# Binder design against Pseudomonas ZapA

The target is the cell division protein ZapA from Pseudomonas.

Target sequence: MTDRYERTEVVTILDHDYTLKAPPGGEQTLLEAAQMLQETLASTKRQFPTLVGDRLLVLTAMNLCSQLIEARQQVDSTVENLERTLEQR

Starting binder sequence: SSSSDEELLEFIKALRELSKDIMREFFRRNIGGGRGDERERIIYILIFLILMINVFKIILRAIDS

Predicted starting complex, target first:
């Protein structure tokens, strides 16, 4: 009887609850991403035990941005190589 | 073979398009509303970054196989 198009998930990160609105079909992927964030934050805290609050979040964000840039570059390079190969016919 | 390369390219493009739709919906639902405190927005952005990383990792695994 409640809404059929919006799924909300409550996750706990750094002792605070956050409500996430999952896109259709993305509920499991969203929960997995939240779990990975919890693990990444825990790992960052272990490596840098004096980081708290916003500094911990910023460092974690910088590490994630670096990983994203690297992964995107690898995908873009592969797409370009495939396009070149197909143009050779 | 060139047929295999065409299939891989089409798979990569399909994953990018599907991922764009999912990530846009997540962004609109959780980040683009402009509500919440700054820490809440940072948490949602971090989750968004992880979602993007995971999509690219899935693509990279498909390339390696």
């Amino acid at each position: 009887m409640t809404d059929r198009y919006e799924r909300t998930e409550v996750v706990t990160i750094l002792d605070h609850d956050y409500t996430l609105k999952a896109p259709p079909g993305g509920e499991q992927t969203l929960l997995e991403a939240a779990q990975m964030l919890q693990e990444t934050l825990a790992s960052t805290k272990r490596q840098f035990p004096t980081l708290v609050g916003d500094r911990l979040l910023v460092l974690t964000a910088m590490n994630l941005c670096s990983q994203l840039i690297e992964a995107r570059q690898q995908v873009d390079s592969t797409v370009e190589n495939l396009e070149r190969t197909l143009e050779q016919r | 073979s060139s047929s295999s390369d065409e299939e891989l390219l089409e798979f990569i493009k399909a994953l990018r398009e599907l991922s764009k739709d999912i990530m846009r919906e997540f962004f609109r639902r959780n980040i683009g509303g402009g509500r919440g405190d700054e820490r809440e927005r940072i948490i949602y952005i971090l989750i968004f970054l992880i979602l993007m990383i995971n999509v690219f990792k899935i693509i990279l695994r498909a390339i390696d196989s």

All structures and outcomes here are computed predictions, and none has been measured in an experiment.

## Helix 2 near target Y18, L57 and L64

The first candidate changes R to I at position 39 of the binder, and the modelled interface deteriorates. In the starting design, R39 lies against target L57 from the binder's second helix. Isoleucine might seem a natural partner for leucine, but the mutant has no reliable placement on the target. Arginine's reach or charge may matter here.

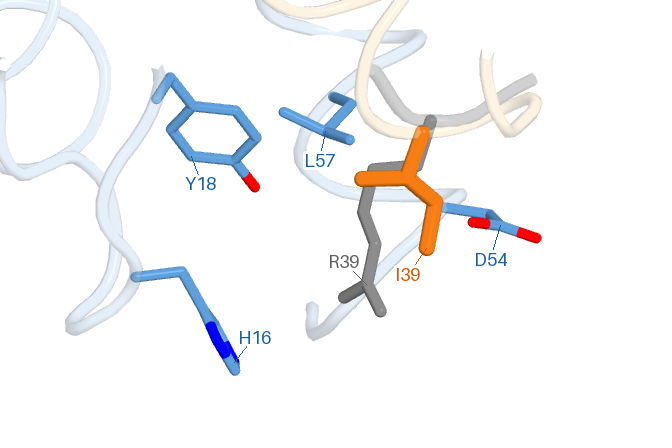
R to I at position 39 near target Y18 and L57, with the old side chain gray, the new one orange and target residues blue. Dashes in these pictures mark polar contacts in a single prediction; the text goes by what most predictions agree on, which may be fewer bonds.

Combining I to V at position 43 with N to V at position 54 is predicted to impair binding. Binder I43 normally meets target I13 and Y18, while N54 rests on target M36. The complex becomes too uncertain to read new contacts, and this candidate cannot tell us which mutation is responsible.

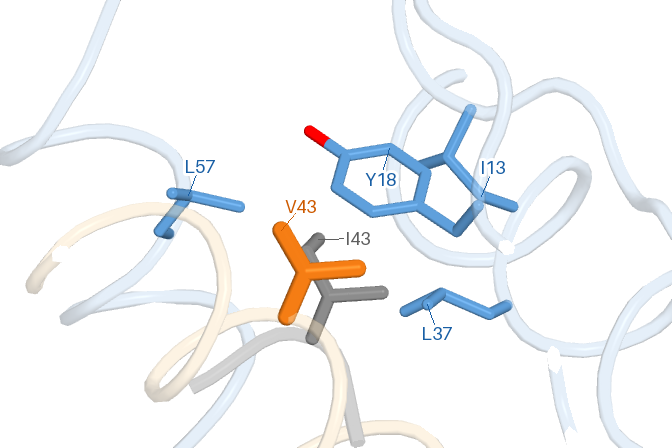
I to V at position 43, with target I13, Y18, L37 and L57.

With R to Y at position 39, predicted affinity falls. Tyrosine keeps the contact with target L57. Elsewhere, binder R29 gains target E6, binder E25 loses target P23, and binder L46 loses target L64. Both uncharged replacements fare worse than arginine, suggesting that touching L57 is only part of its role.

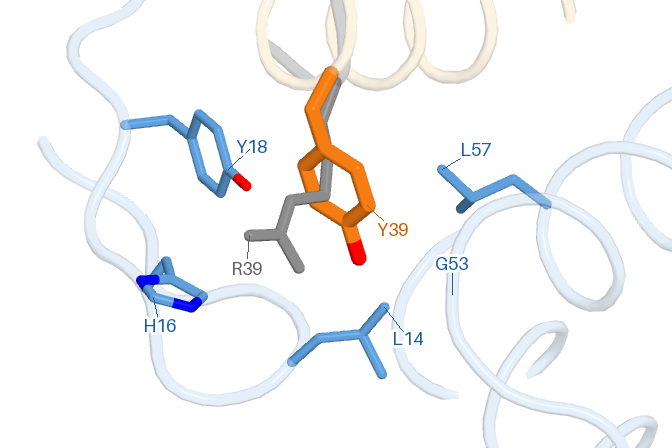
R to Y at position 39, with target H16, Y18 and L57.

Changing L to R at position 46 is predicted to be strongly deleterious. Binder L46 sits among target L37, A61 and L64, and with arginine no dependable complex emerges. The likely cause is the cost of burying a charge among side chains that cannot hydrogen-bond to it.

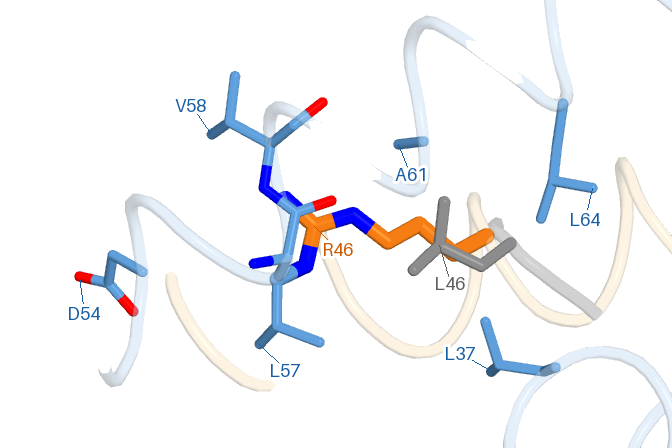
L to R at position 46, with target L37, A61 and L64.

Predicted binding is much weaker with E to M at position 25 and L to K at position 46. The original E25 touches target P23 from the binder's first helix, but the mutant's position is too doubtful to assign contacts. The mutations are not separated, although lysine plausibly poses the same problem as arginine at 46.

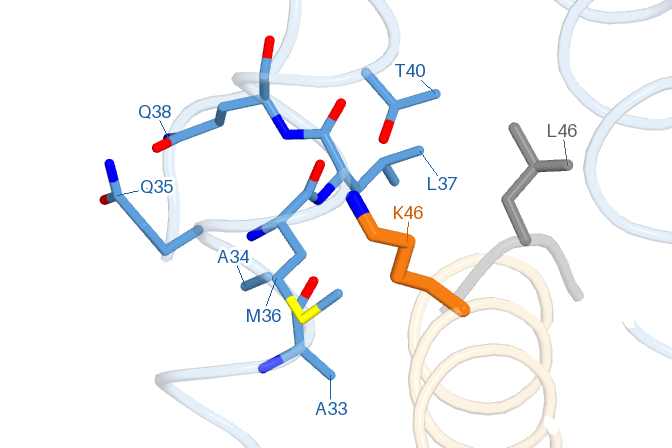
L to K at position 46, with the variant laid onto the earlier design's pose near target A33, M36 and L37.

Pairing I to L at position 42 with L to R at position 46 makes the modelled interface deteriorate sharply. Binder I42 lies against target L57, and again the mutant finds no convincing arrangement. Arginine at 46 does comparable damage alone, so there is no sign that leucine at 42 offsets it.

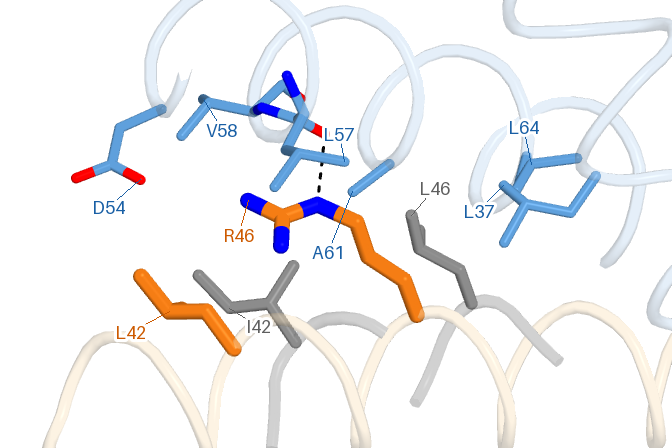
L to R at position 46 and I to L at position 42, with target L37, L57, A61 and L64.

## Contacts along the target's long helix

L to M at position 60 is predicted to be neutral. Methionine meets target Q74 and V75 just as leucine does, and binder R29 picks up target P23. The site appears to accept either nonpolar side chain, and the starting design remains the running best.

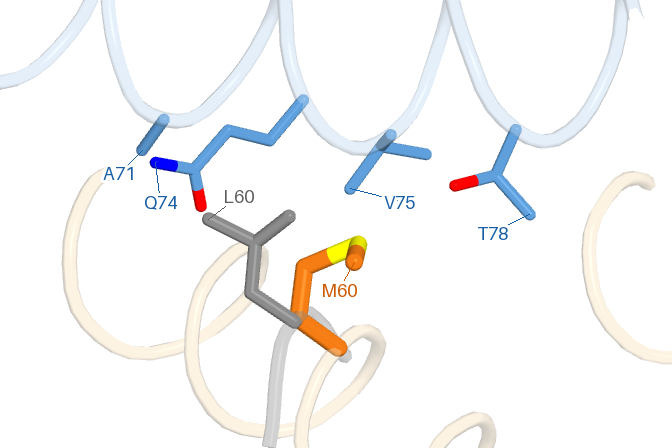
L to M at position 60, with target Q74 and V75.

For I to W at position 50, predicted affinity falls steeply. Binder I50 fits between target A33, M36, L37 and L64, whereas the tryptophan mutant cannot be placed with confidence. Both residues are hydrophobic, so the likely problem is a rigid double ring too large for the space.

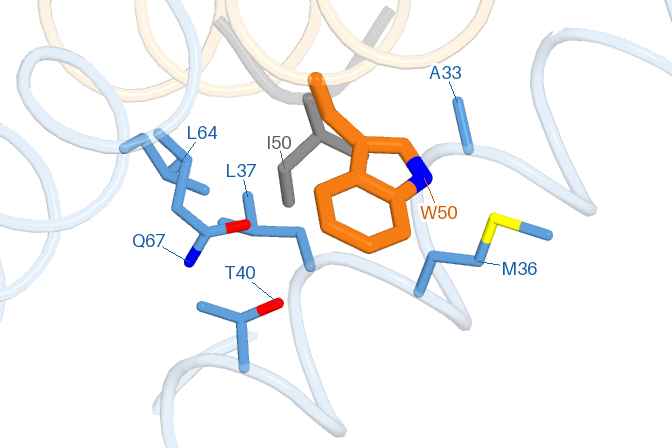
I to W at position 50, with target A33, M36, L37 and L64.

F to Y at position 56 is predicted to improve binding, and this candidate becomes the running best. The ring keeps its contacts with target L68, A71, R72 and V75. Elsewhere, binder R16 forms a salt bridge with target D76, and binder R29 reaches target P23. The added hydroxyl may suit the polar surroundings of R72, though no hydrogen bond from it is seen.

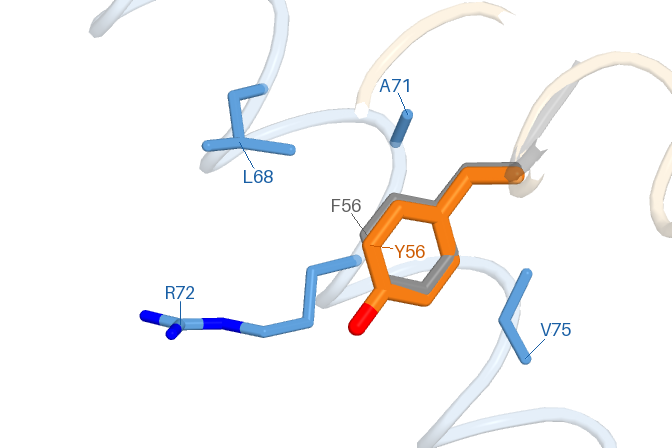
F to Y at position 56, with target L68, A71, R72 and V75.

## Helix 1 and the middle of helix 2

Predicted binding is stronger with I to Q at position 22, which joins Y56 in the running best. Neither residue at this helix 1 position makes steady contact with the target. Binder R39 regains its contact with target L57, but that hardly explains the gain. An indirect effect on the binder's own helices is possible.

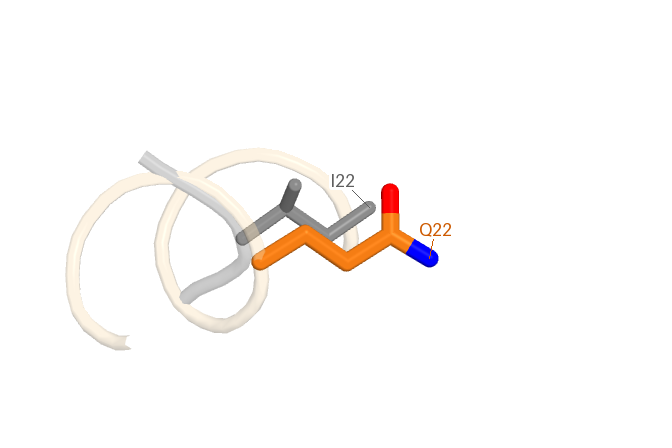
I to Q at position 22, with no target residue close enough to be drawn.

The modelled interface deteriorates with L to F at position 51. Binder L51 rests on target A33, whereas phenylalanine touches target T29 instead. The ring may be too bulky to settle against the alanine, trading a close nonpolar fit for a more polar neighbor.

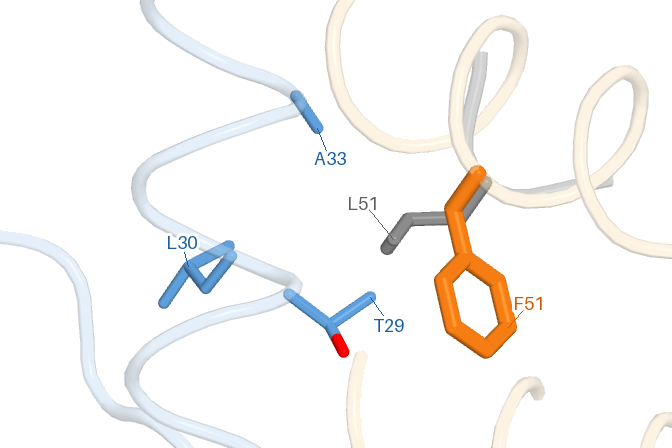
L to F at position 51, with target T29, L30 and A33.

Together, I to L at position 42 and I to V at position 43 are predicted to be neutral and are not kept. Binder L42 still meets target L57, and V43 retains target I13 and Y18 while adding L57. Binder L46 loses target L64. This patch seems to tolerate modest changes in aliphatic shape.

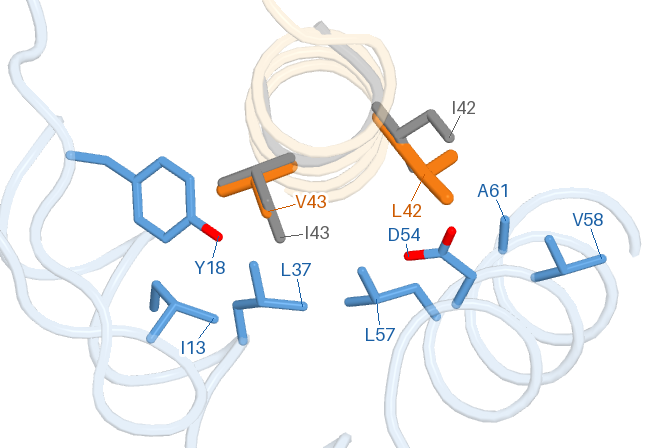
I to V at position 43 and I to L at position 42, with target I13, Y18 and L57.

Y to W at position 44 with I to L at position 47 is predicted to impair binding severely. Binder Y44 touches target T19 and L20 and hydrogen-bonds to the T19 backbone, while tryptophan keeps only L20. Leucine at 47 retains target L20 and L37 and adds A33 and A34, and binder R29 loses target K21. Either new shape could disturb the fit, and the extra contacts evidently do not compensate.

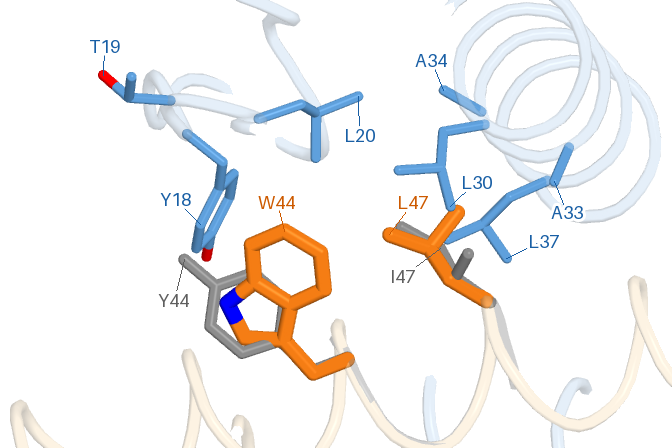
I to L at position 47 and Y to W at position 44, with target T19, L20, A33, A34 and L37.

Predicted affinity rises with M to Q at position 52, and the mutation is carried forward. Both side chains lie against target L68, so the contacts do not explain the improvement. Glutamine may preserve packing through its methylene groups while offering its amide to solvent.

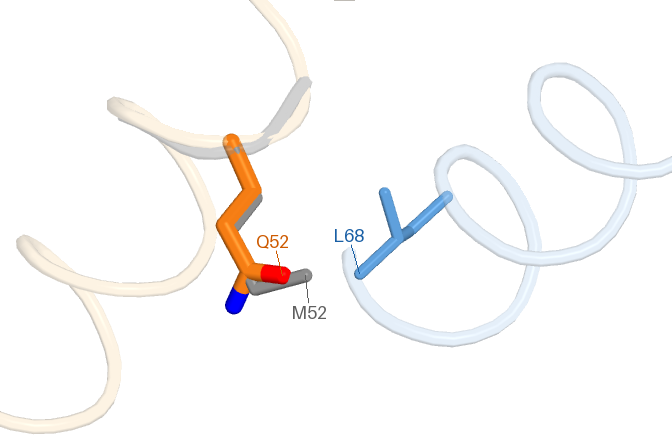
M to Q at position 52, with target L68.

L to A at position 9 is predicted to be deleterious. Binder L9 spans target V79, L82 and E83, but alanine only grazes L82. The lost packing suggests that helix 1 needs a substantial side chain here to hold this end of the interface.

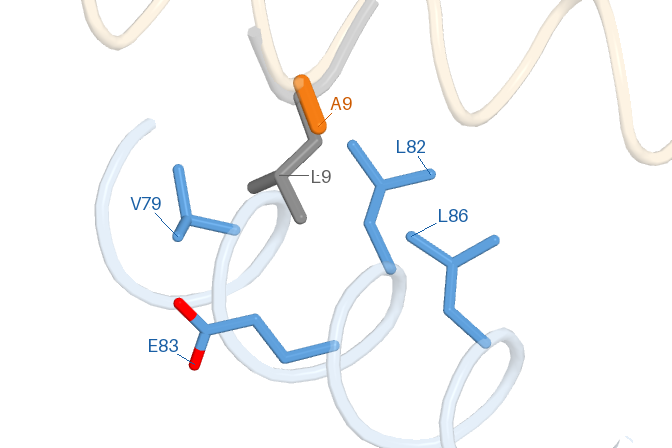
L to A at position 9, with target V79, L82 and E83.

## The target's strands and the helix beside them

The modelled interface improves with Y to F at position 44 and I to M at position 59, and both enter the running best. Binder F44 gives up target T19, including the backbone hydrogen bond, and lies against Y18 and L20. M59 keeps the contact with target V75. Binder F26 gains target L20, while binder I12 loses target V79.

Neither mutation can take the credit alone. The hydrogen bond is dispensable in this combination, however, so its loss is a doubtful explanation for the earlier result with tryptophan.

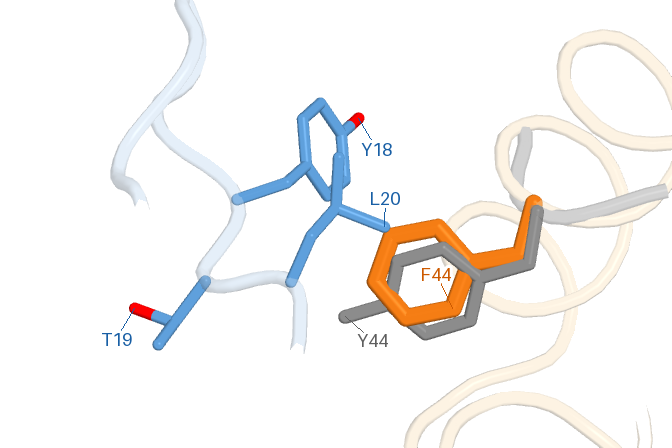
Y to F at position 44, with target Y18, T19 and L20.

On its own, I to V at position 43 leaves predicted binding essentially unchanged and is not adopted. Valine reaches target I13 and Y18 as isoleucine does. This casts suspicion on valine at 54 in the earlier pairing, although the background differs and that mutation is never isolated.

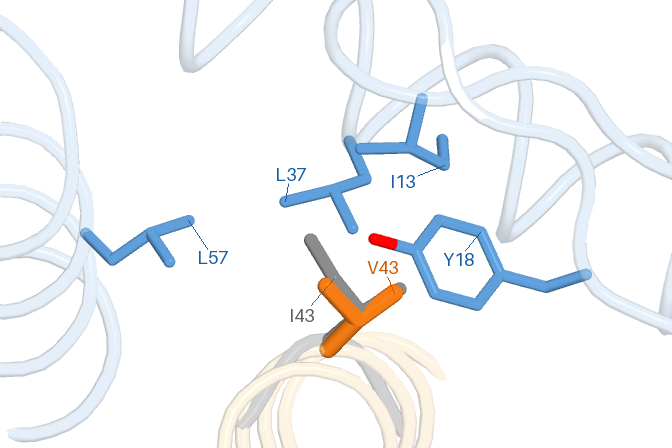
I to V at position 43, with target I13 and Y18.

When L to F at position 51 is tried on the current running best, predicted binding is weaker. Leucine here touches target L30 and A33, and phenylalanine again exchanges that seat for T29. Binder R29 also loses target E6, and binder L46 loses target L64. The repeat supports a poor fit for the ring.

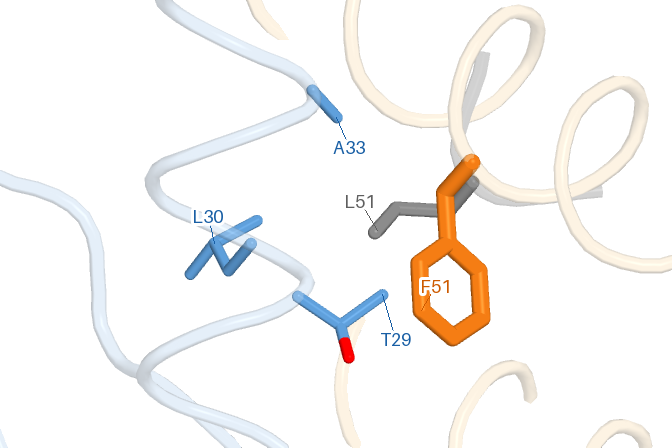
L to F at position 51, with target T29, L30 and A33.

Combining I to V at position 43 with L to F at position 51 makes predicted affinity fall sharply. Binder V43 keeps target I13 and Y18 and adds L57, F51 shifts from target L30 and A33 to T29, and binder R29 loses target E6. The pair does worse than either mutation alone, which the contacts do not explain. A smaller residue at 43 may be tolerated only while nearby packing is intact.

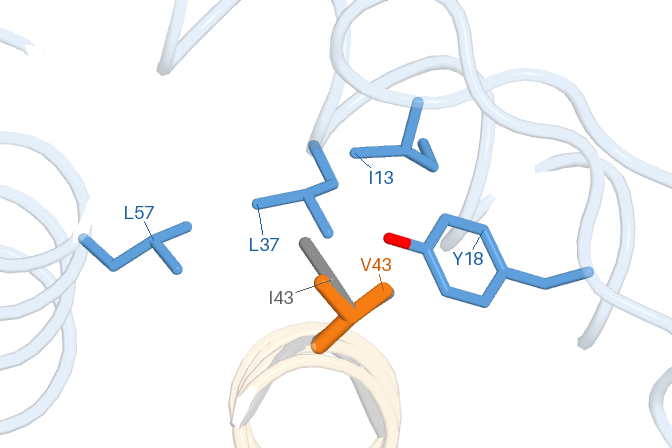
I to V at position 43, with target I13, Y18 and L57.

## What ZapA wants from a binder

The best design overall carries Q22, F44, Q52, Y56 and M59. Its interface is modelled with confidence, and its predicted binding is much stronger than that of the starting design.

Final binder sequence: SSSSDEELLEFIKALRELSKDQMREFFRRNIGGGRGDERERIIFILIFLILQINVYKIMLRAIDS

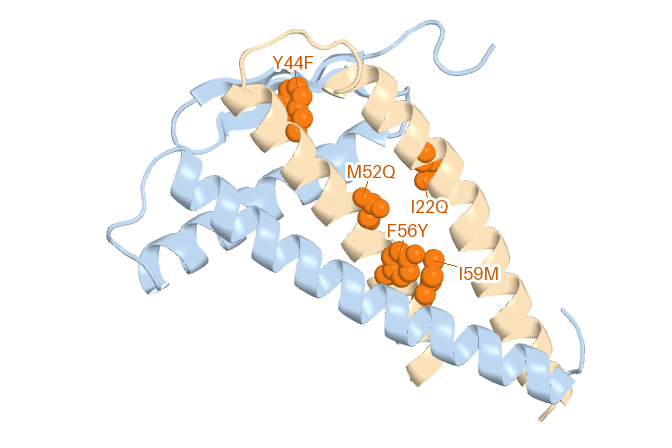
The whole final complex, with the target pale blue, the binder pale orange and side chains that differ from the start as orange spheres.

The predictions favor an aliphatic core on binder helix 2: L46 against target L37, A61 and L64, I50 against A33, M36, L37 and L64, and L51 against L30 and A33. Binder L9 supplies packing farther along, at target V79, L82 and E83. Tyrosine is preferred to phenylalanine at 56, beside target L68 and R72, and F44 against target Y18 and L20 is favored together with M59 against V75.

Around this core, the predictions favor glutamine at binder positions 22 and 52 and arginine at 39. The final model also has salt bridges from binder K13, R16 and R29 to target E83, D76 and E6, respectively, though none is tested directly. Positions 42, 43 and 60 accept conservative nonpolar replacements without predicted gain.

The predictions argue against positive charge at 46, bulky rings at 50 or 51, and trimming position 9 to alanine. They also disfavor W44 with L47, and V43 with either V54 or F51.